# Fitting a nanobody to a YraN family protein

A protein surface that mixes greasy side chains with charged ones poses an awkward problem: a binder has to cover the hydrophobic parts without stripping water from charges it cannot satisfy. The target here, a YraN family protein from Senegalimassilia, presented such a site, with glutamates and arginines scattered among nonpolar residues across helix, strand and loop.

Target sequence: MVGIDTQHEAEGIAARFLTRHGYEIIARRWRCPSGTADIIARDSEELVFAGVAASRKAHPAARPVDSEKRARLESVAAAFTSRYDAECIPFRFDVVSVVIYDGSDRAMIRHHINALG

Starting nanobody: EVQLVESGGGLVQPGGSLRLSCAASGGTSSTNIMGWFRQAPGKEREFVAAINTLNGNTAYADSVKGRFTISADNSKNTAYLQMNSLKPEDTAVYYCAKRTSFFTYDWGQGTLVTVSS

Co-folded model of the target and the binder:
Amino acid sequence: MVGIDTQHEAEGIAARFLTRHGYEIIARRWRCPSGTADIIARDSEELVFAGVAASRKAHPAARPVDSEKRARLESVAAAFTSRYDAECIPFRFDVVSVVIYDGSDRAMIRHHINALG
Amino acid sequence: EVQLVESGGGLVQPGGSLRLSCAASGGTSSTNIMGWFRQAPGKEREFVAAINTLNGNTAYADSVKGRFTISADNSKNTAYLQMNSLKPEDTAVYYCAKRTSFFTYDWGQGTLVTVSS
Repeated sequence: MVGIDTQHEAEGIAARFLTRHGYEIIARRWRCPSGTADIIARDSEELVFAGVAASRKAHPAARPVDSEKRARLESVAAAFTSRYDAECIPFRFDVVSVVIYDGSDRAMIRHHINALG
Repeated sequence: EVQLVESGGGLVQPGGSLRLSCAASGGTSSTNIMGWFRQAPGKEREFVAAINTLNGNTAYADSVKGRFTISADNSKNTAYLQMNSLKPEDTAVYYCAKRTSFFTYDWGQGTLVTVSS
């Protein structure tokens, strides 16, 4: 429900957050026919596909990932790992929730590790 | 559901070798990825090695490259981990894993490897 400018701002905030916490950012807005991965990062020897949930309202709900959204995320991960010969590298899906406050350079960030399981 | 049975663990002196086996049976899997993780006391489970049983591609953790070799025998639905030049820091419970989807593994019960002089 947020606009593209808010989403892209949140993605930048999430990428900087992950970098500060020791992740290496590999790609942003990586696209394939089945969808887009907001952030692809490395956590030590594990690939992390991070979805960014942006909001300008406090307490954005972490929504359960339904079977269709899960299938799309799996397809994007399969495309990435196949293209870069990374199928044997372990990977996971995370969610980074970002609340951006109007008139402030502050954001609230929650990192949900392994959100798909 | 895939059932995984590990074997081959034991006590060995530094510099020694062990071969772990993991027999897979039953279940349905959308991937051909089998691998090994390990967990030392008080530490998180960490990736060791994986193989794509269809095409033979492999990946290894940096800490084991050159010392460990993963292989598979598809006629027996079995993956092997040859561990050479073992060090005390290799002491852990080793878990076989099979990726059942891109974000999900089934796990074996674990086999203990102790490297001590």

All structures and binding effects below were computed, and confirming them would take experiments. Residues are numbered sequentially along each chain, without an antibody numbering scheme. Each mutant was made from, and compared with, the best design so far, called the incumbent.

## F102Y

F102Y, in the nanobody's CDR3 loop, was evaluated for binding, and the prediction was favorable. Tyrosine kept the phenylalanine's contacts with target E74, A78 and F91, while neighboring binder F103 gained one with target A77. The added hydroxyl made no evident hydrogen bond, so a subtle reseating of the loop may have been responsible. This mutant became the incumbent.

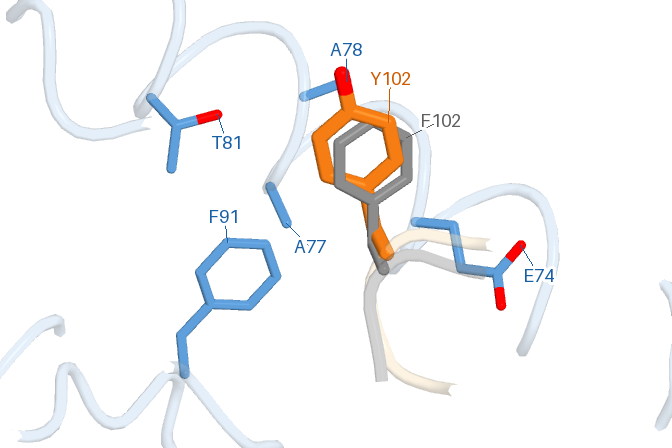
F102Y, with the old side chain in gray, the new one in orange, and target E74, A77, A78, T81 and F91 in blue. Throughout, dashed lines are the polar contacts of just the one model drawn; the text goes by what most predictions agree on, which may be fewer bonds.

## N57V

N57V, in CDR2, was a predicted loss for binding and was dropped. Both the polar amide and the branched hydrocarbon only grazed target C88, so the contacts did not explain the result.

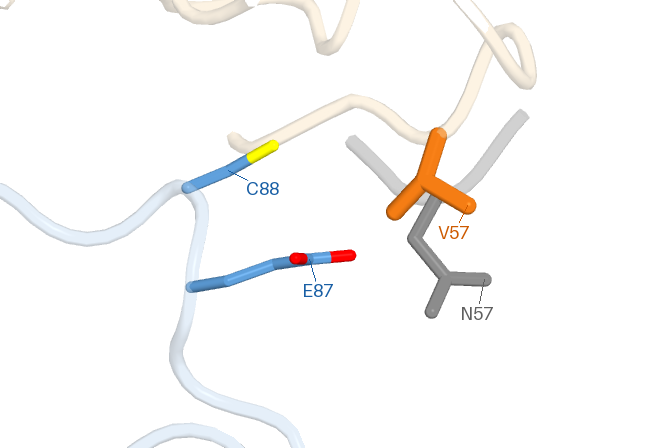
N57V beside target E87 and C88.

## I33V/T100V/S101G

For I33V/T100V/S101G, the predicted outcome was essentially unchanged affinity. In CDR1, the shorter V33 still rested against target E87. In CDR3, position 100 had no stable partner before or after, and glycine at 101 gave up only a faint contact with target R70. The incumbent stayed.

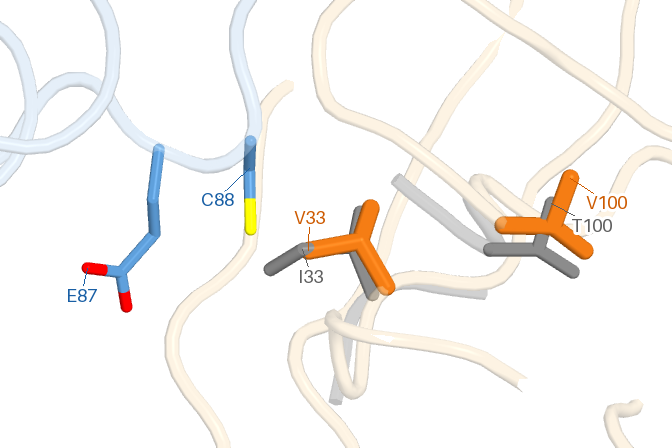
I33V and T100V, shown with target E87 and C88.

## I33V

Basically, I33V alone moved predicted binding nowhere, and it was not adopted. Isoleucine had leaned on target E87, whereas valine merely brushed E87 and C88, and binder Y102 lost its packing against target E74. Apparently the extra methyl group was dispensable.

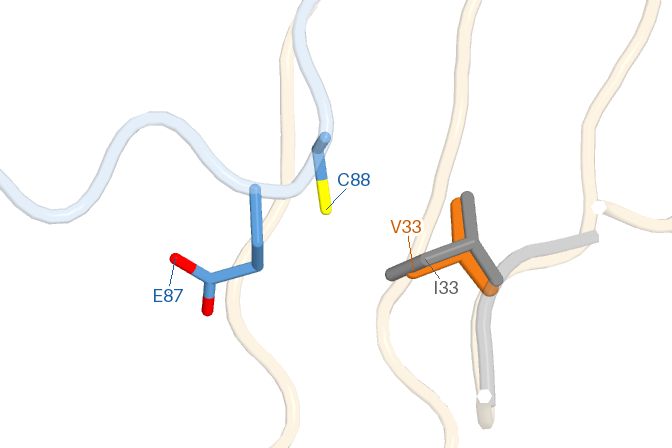
I33V next to target E87 and C88.

## N55S

Modelled binding by the N55S mutant resembled that of the incumbent, which kept its place. Either small polar residue at this CDR2 position made only glancing contact with target E87. Binder N52 settled against that glutamate, without a clear benefit.

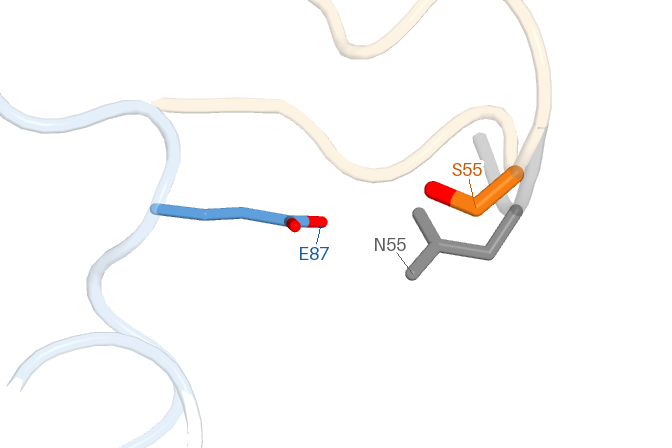
N55S with target E87.

## F103H

F103H, in CDR3, drew a computed verdict of worse. Phenylalanine had nestled between helix and strands, against target F49, L73, E74, A77, F91, R92, F93 and L116. Histidine retained only E74 and F91, and binder Y102 lost its own packing too. The smaller, more polar ring probably suited this largely hydrophobic pocket poorly, and F103 stayed.

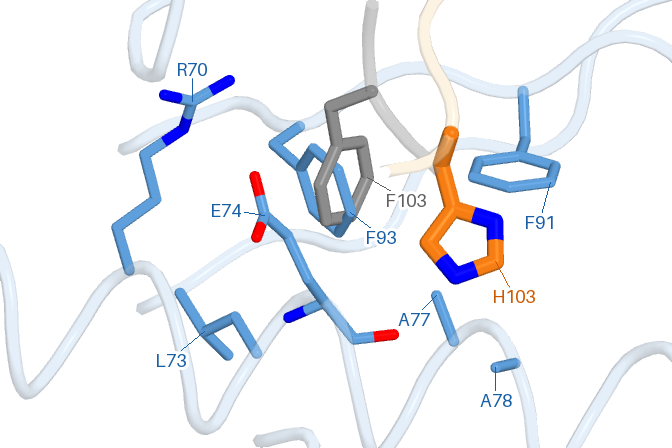
F103H among target R70, L73, E74, A77, A78, F91 and F93.

## A59Y

A59Y, in CDR2, was assessed next, and the prediction was neutral. Alanine had touched target C88, and tyrosine extended that reach to I89 and P90. Covering more of the target loop was not enough to displace the incumbent.

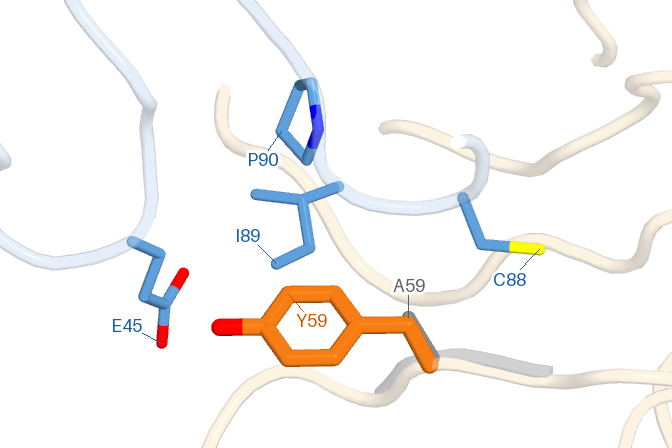
A59Y with target E45, C88, I89 and P90.

## A59G

A59G was binding-neutral in the model, so alanine remained. Removing the methyl group left only a light touch on target C88. With both glycine and tyrosine tolerated, side-chain size seemed to matter little here.

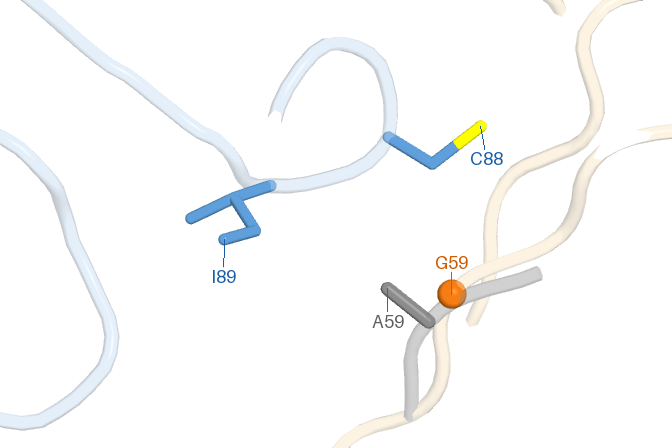
A59G beside target C88 and I89.

## A50P/N52T/F103I

For A50P/N52T/F103I, the predicted outcome was a large loss of affinity. In the incumbent's CDR2, A50 lay against target C88 and N52 hydrogen-bonded to target E87, while F103 in CDR3 filled the pocket. The mutant could not be placed reliably on the target and was discarded. Proline might have strained the backbone, threonine missed the hydrogen bond, or isoleucine fitted the pocket badly, but these effects could not be separated.

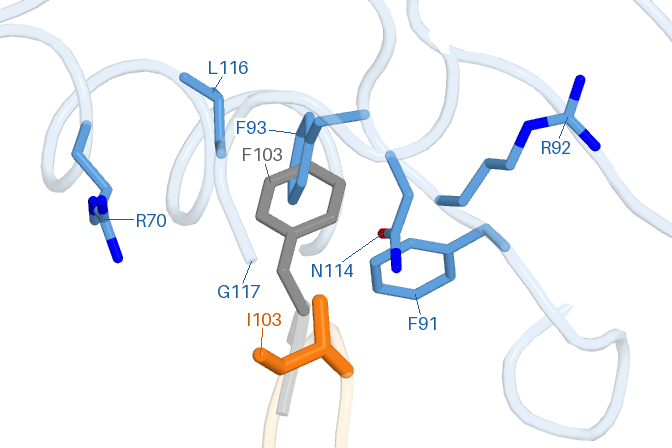
F103I with target residues including R70, F91, R92, F93 and L116.

## R99I

Put simply, R99I pushed predicted binding sharply downward. This CDR3 arginine had hydrogen-bonded to the backbone of target E87 and I89 and rested against F91. Isoleucine has neither that reach nor side-chain donors, which may explain why no dependable binding arrangement emerged. Arginine was retained.

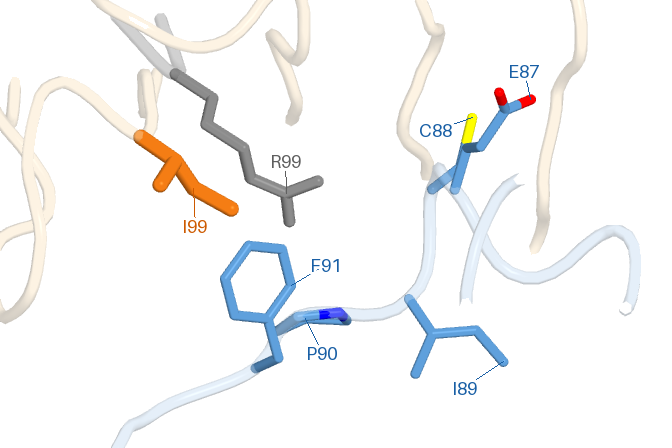
R99I alongside target E87, C88, I89, P90 and F91.

## N52V/A59Q/Y105I

Predicted binding by the N52V/A59Q/Y105I mutant trailed far behind the incumbent's. Beforehand, binder N52 had hydrogen-bonded to target E87, A59 had met target C88, and Y105 in CDR3 had skimmed target P90. Afterward, the complex was too uncertain to interpret. The earlier tolerance at 59 cast suspicion on the other mutations, though this rejected mutant isolated neither.

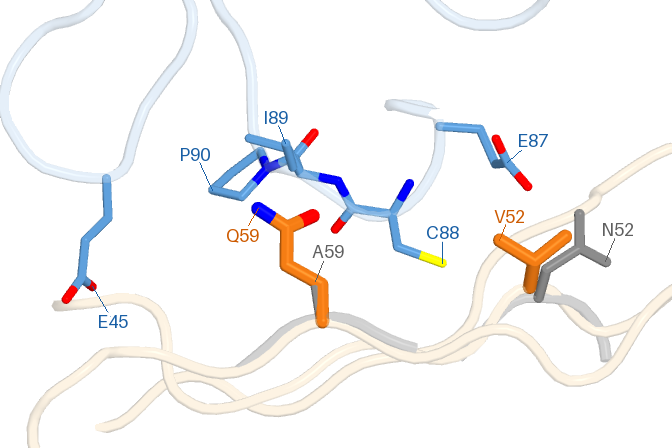
A59Q and N52V, overlaid on the earlier design's pose, with target E45, E87, C88, I89 and P90.

## F103M

The computed call on F103M was worse, leaving the incumbent in place. Methionine kept target E74, F93 and L116 and picked up R70, but let go of F49, L73, A77, F91 and R92. Binder T104 also lost its hydrogen bond to target R70. Hydrophobicity alone seemed insufficient, as the flexible chain did not reproduce the fit of a flat phenyl ring.

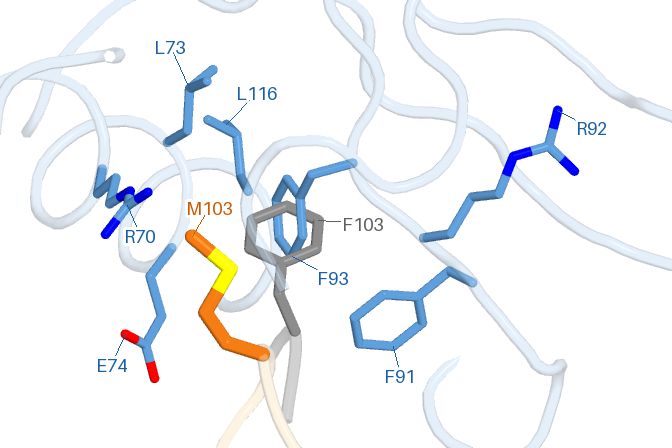
F103M among target R70, L73, E74, F91, R92, F93 and L116.

## N52F

N52F was evaluated on its own, and the prediction was strongly unfavorable. It replaced the amide that hydrogen-bonded to target E87 with a bulky ring unable to do so. The mutant, which was set aside, yielded no trustworthy structure of the complex, leaving both crowding and the missing bond as plausible causes.

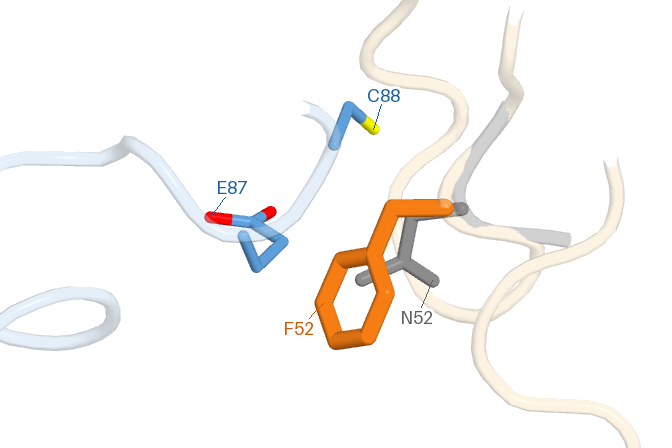
N52F, overlaid on the earlier design's pose, with target E87 and C88.

## Y105M

Y105M was a large predicted loss for binding and was rejected. Tyrosine had hardly reached target P90, yet with methionine the nanobody had no convincing placement. So slight a contact could not account for this; perhaps the ring supported the shape of CDR3.

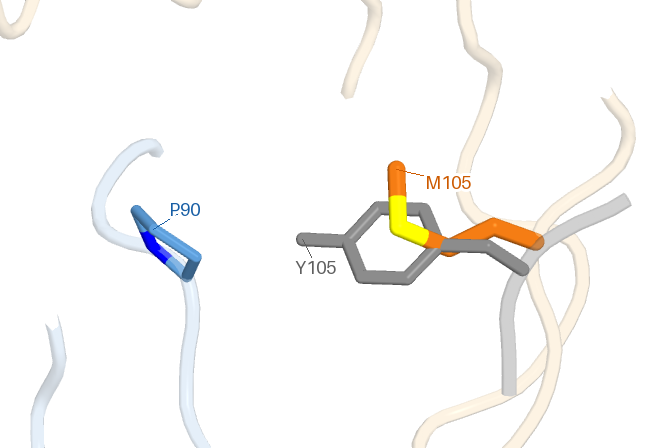
Y105M near target P90.

## I33V/L54V/N55S

For I33V/L54V/N55S, the predicted outcome was a gain of affinity, making this the incumbent. S55 turned a marginal contact with target E87 into a hydrogen bond, V33 eased away from that glutamate, and CDR2 position 54 remained without a steady partner.

Elsewhere, binder N52 and A61 gained packing against target E87 and E45, respectively, and binder Y102 gained a backbone hydrogen bond with target E74. In exchange, binder R99 lost its contact with target F91, and T104 its bond to target R70. Since I33V and N55S had each been neutral, the gain could have come from L54V or from the combination.

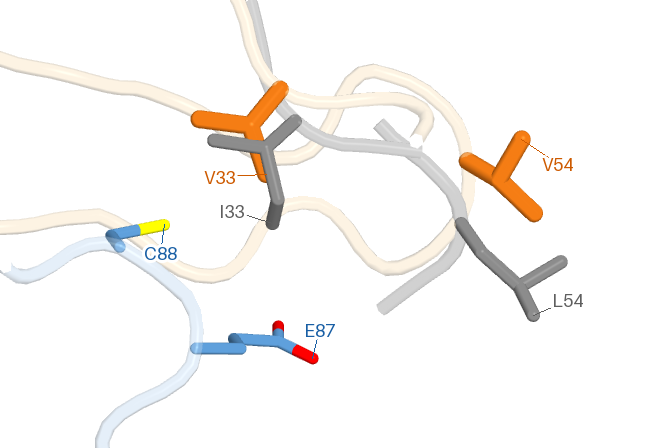
I33V and L54V, shown with target E87 and C88.

## T100V

In short, T100V pushed predicted binding upward, and it was carried forward. Neither residue made lasting contact with the target, and binder Y105 lost its packing on target P90, so the interface offered no explanation. Trading a hydroxyl for a methyl may have helped CDR3 internally. Any such benefit seemed to depend on context, because the earlier triple mutant containing T100V had been neutral.

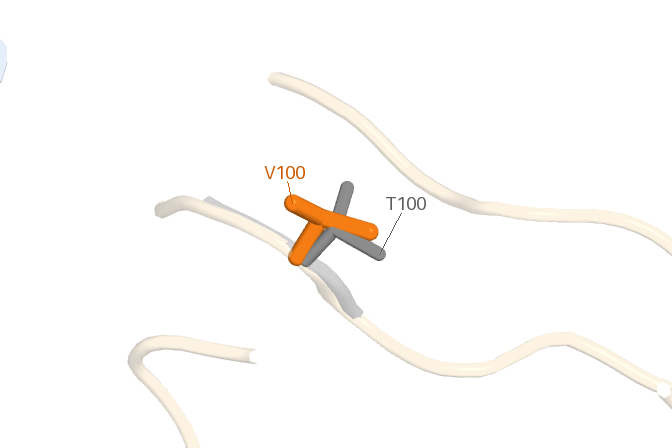
T100V, with no target residue close enough to be drawn.

## Y102L

Computed binding by the Y102L mutant fell far short of the incumbent's. Tyrosine had spread across target E74, A77, A78, T81 and F91, with a backbone hydrogen bond to E74, whereas leucine held only A78 and F91. Binder S101 also lost its hydrogen bond to target E74, and binder N57 and F103 lost packing against target E87 and F49, respectively. A broad aromatic ring probably helped seat the whole loop against the helix, and tyrosine stayed.

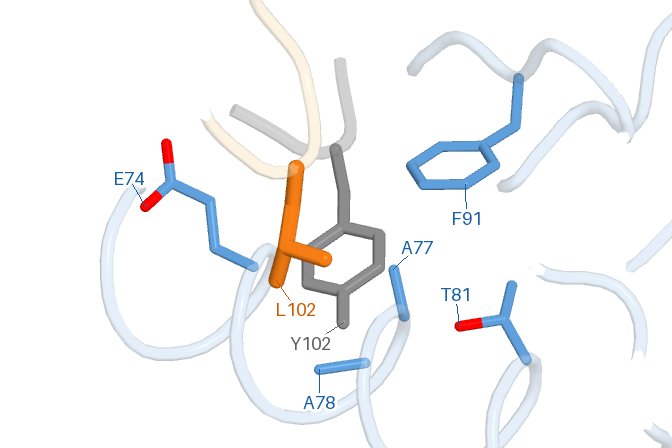
Y102L with target E74, A77, A78, T81 and F91.

## The final design

The best design carried I33V/L54V/N55S/T100V/F102Y. It was predicted to bind far better than the starting nanobody, with a confidently modelled interface.

Final sequence: EVQLVESGGGLVQPGGSLRLSCAASGGTSSTNVMGWFRQAPGKEREFVAAINTVSGNTAYADSVKGRFTISADNSKNTAYLQMNSLKPEDTAVYYCAKRVSYFTYDWGQGTLVTVSS

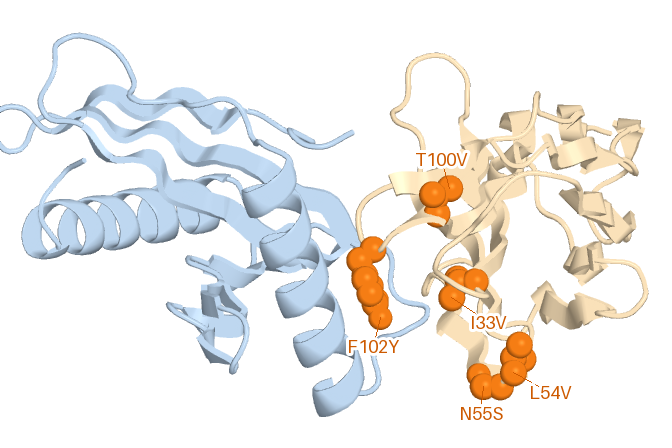
The final complex, with the target in pale blue, the binder in pale orange, and side chains that differ from the start as orange spheres.

## What this target wants from a binder

The predictions favored an aromatic pair in CDR3: phenylalanine at 103 for the pocket around target F49, L73, F91 and F93, and tyrosine at 102 to lie along the helix. They also favored hydrogen-bond donors facing the target's loop. Binder R99 reached the backbone of target E87 and I89, while the small polar residues N52, S55 and N57 of CDR2 gathered around E87.

Binder position 59 tolerated very different sizes, position 33 accepted a modest trim, and valine was preferred at 100 in the final context. The changes to avoid, by these predictions, were hydrophobic replacements at 52, 57 and 99, a polar ring or flexible chain at 103, and loss of the aromatic ring at 102 or 105, even though Y105 made little contact with the target.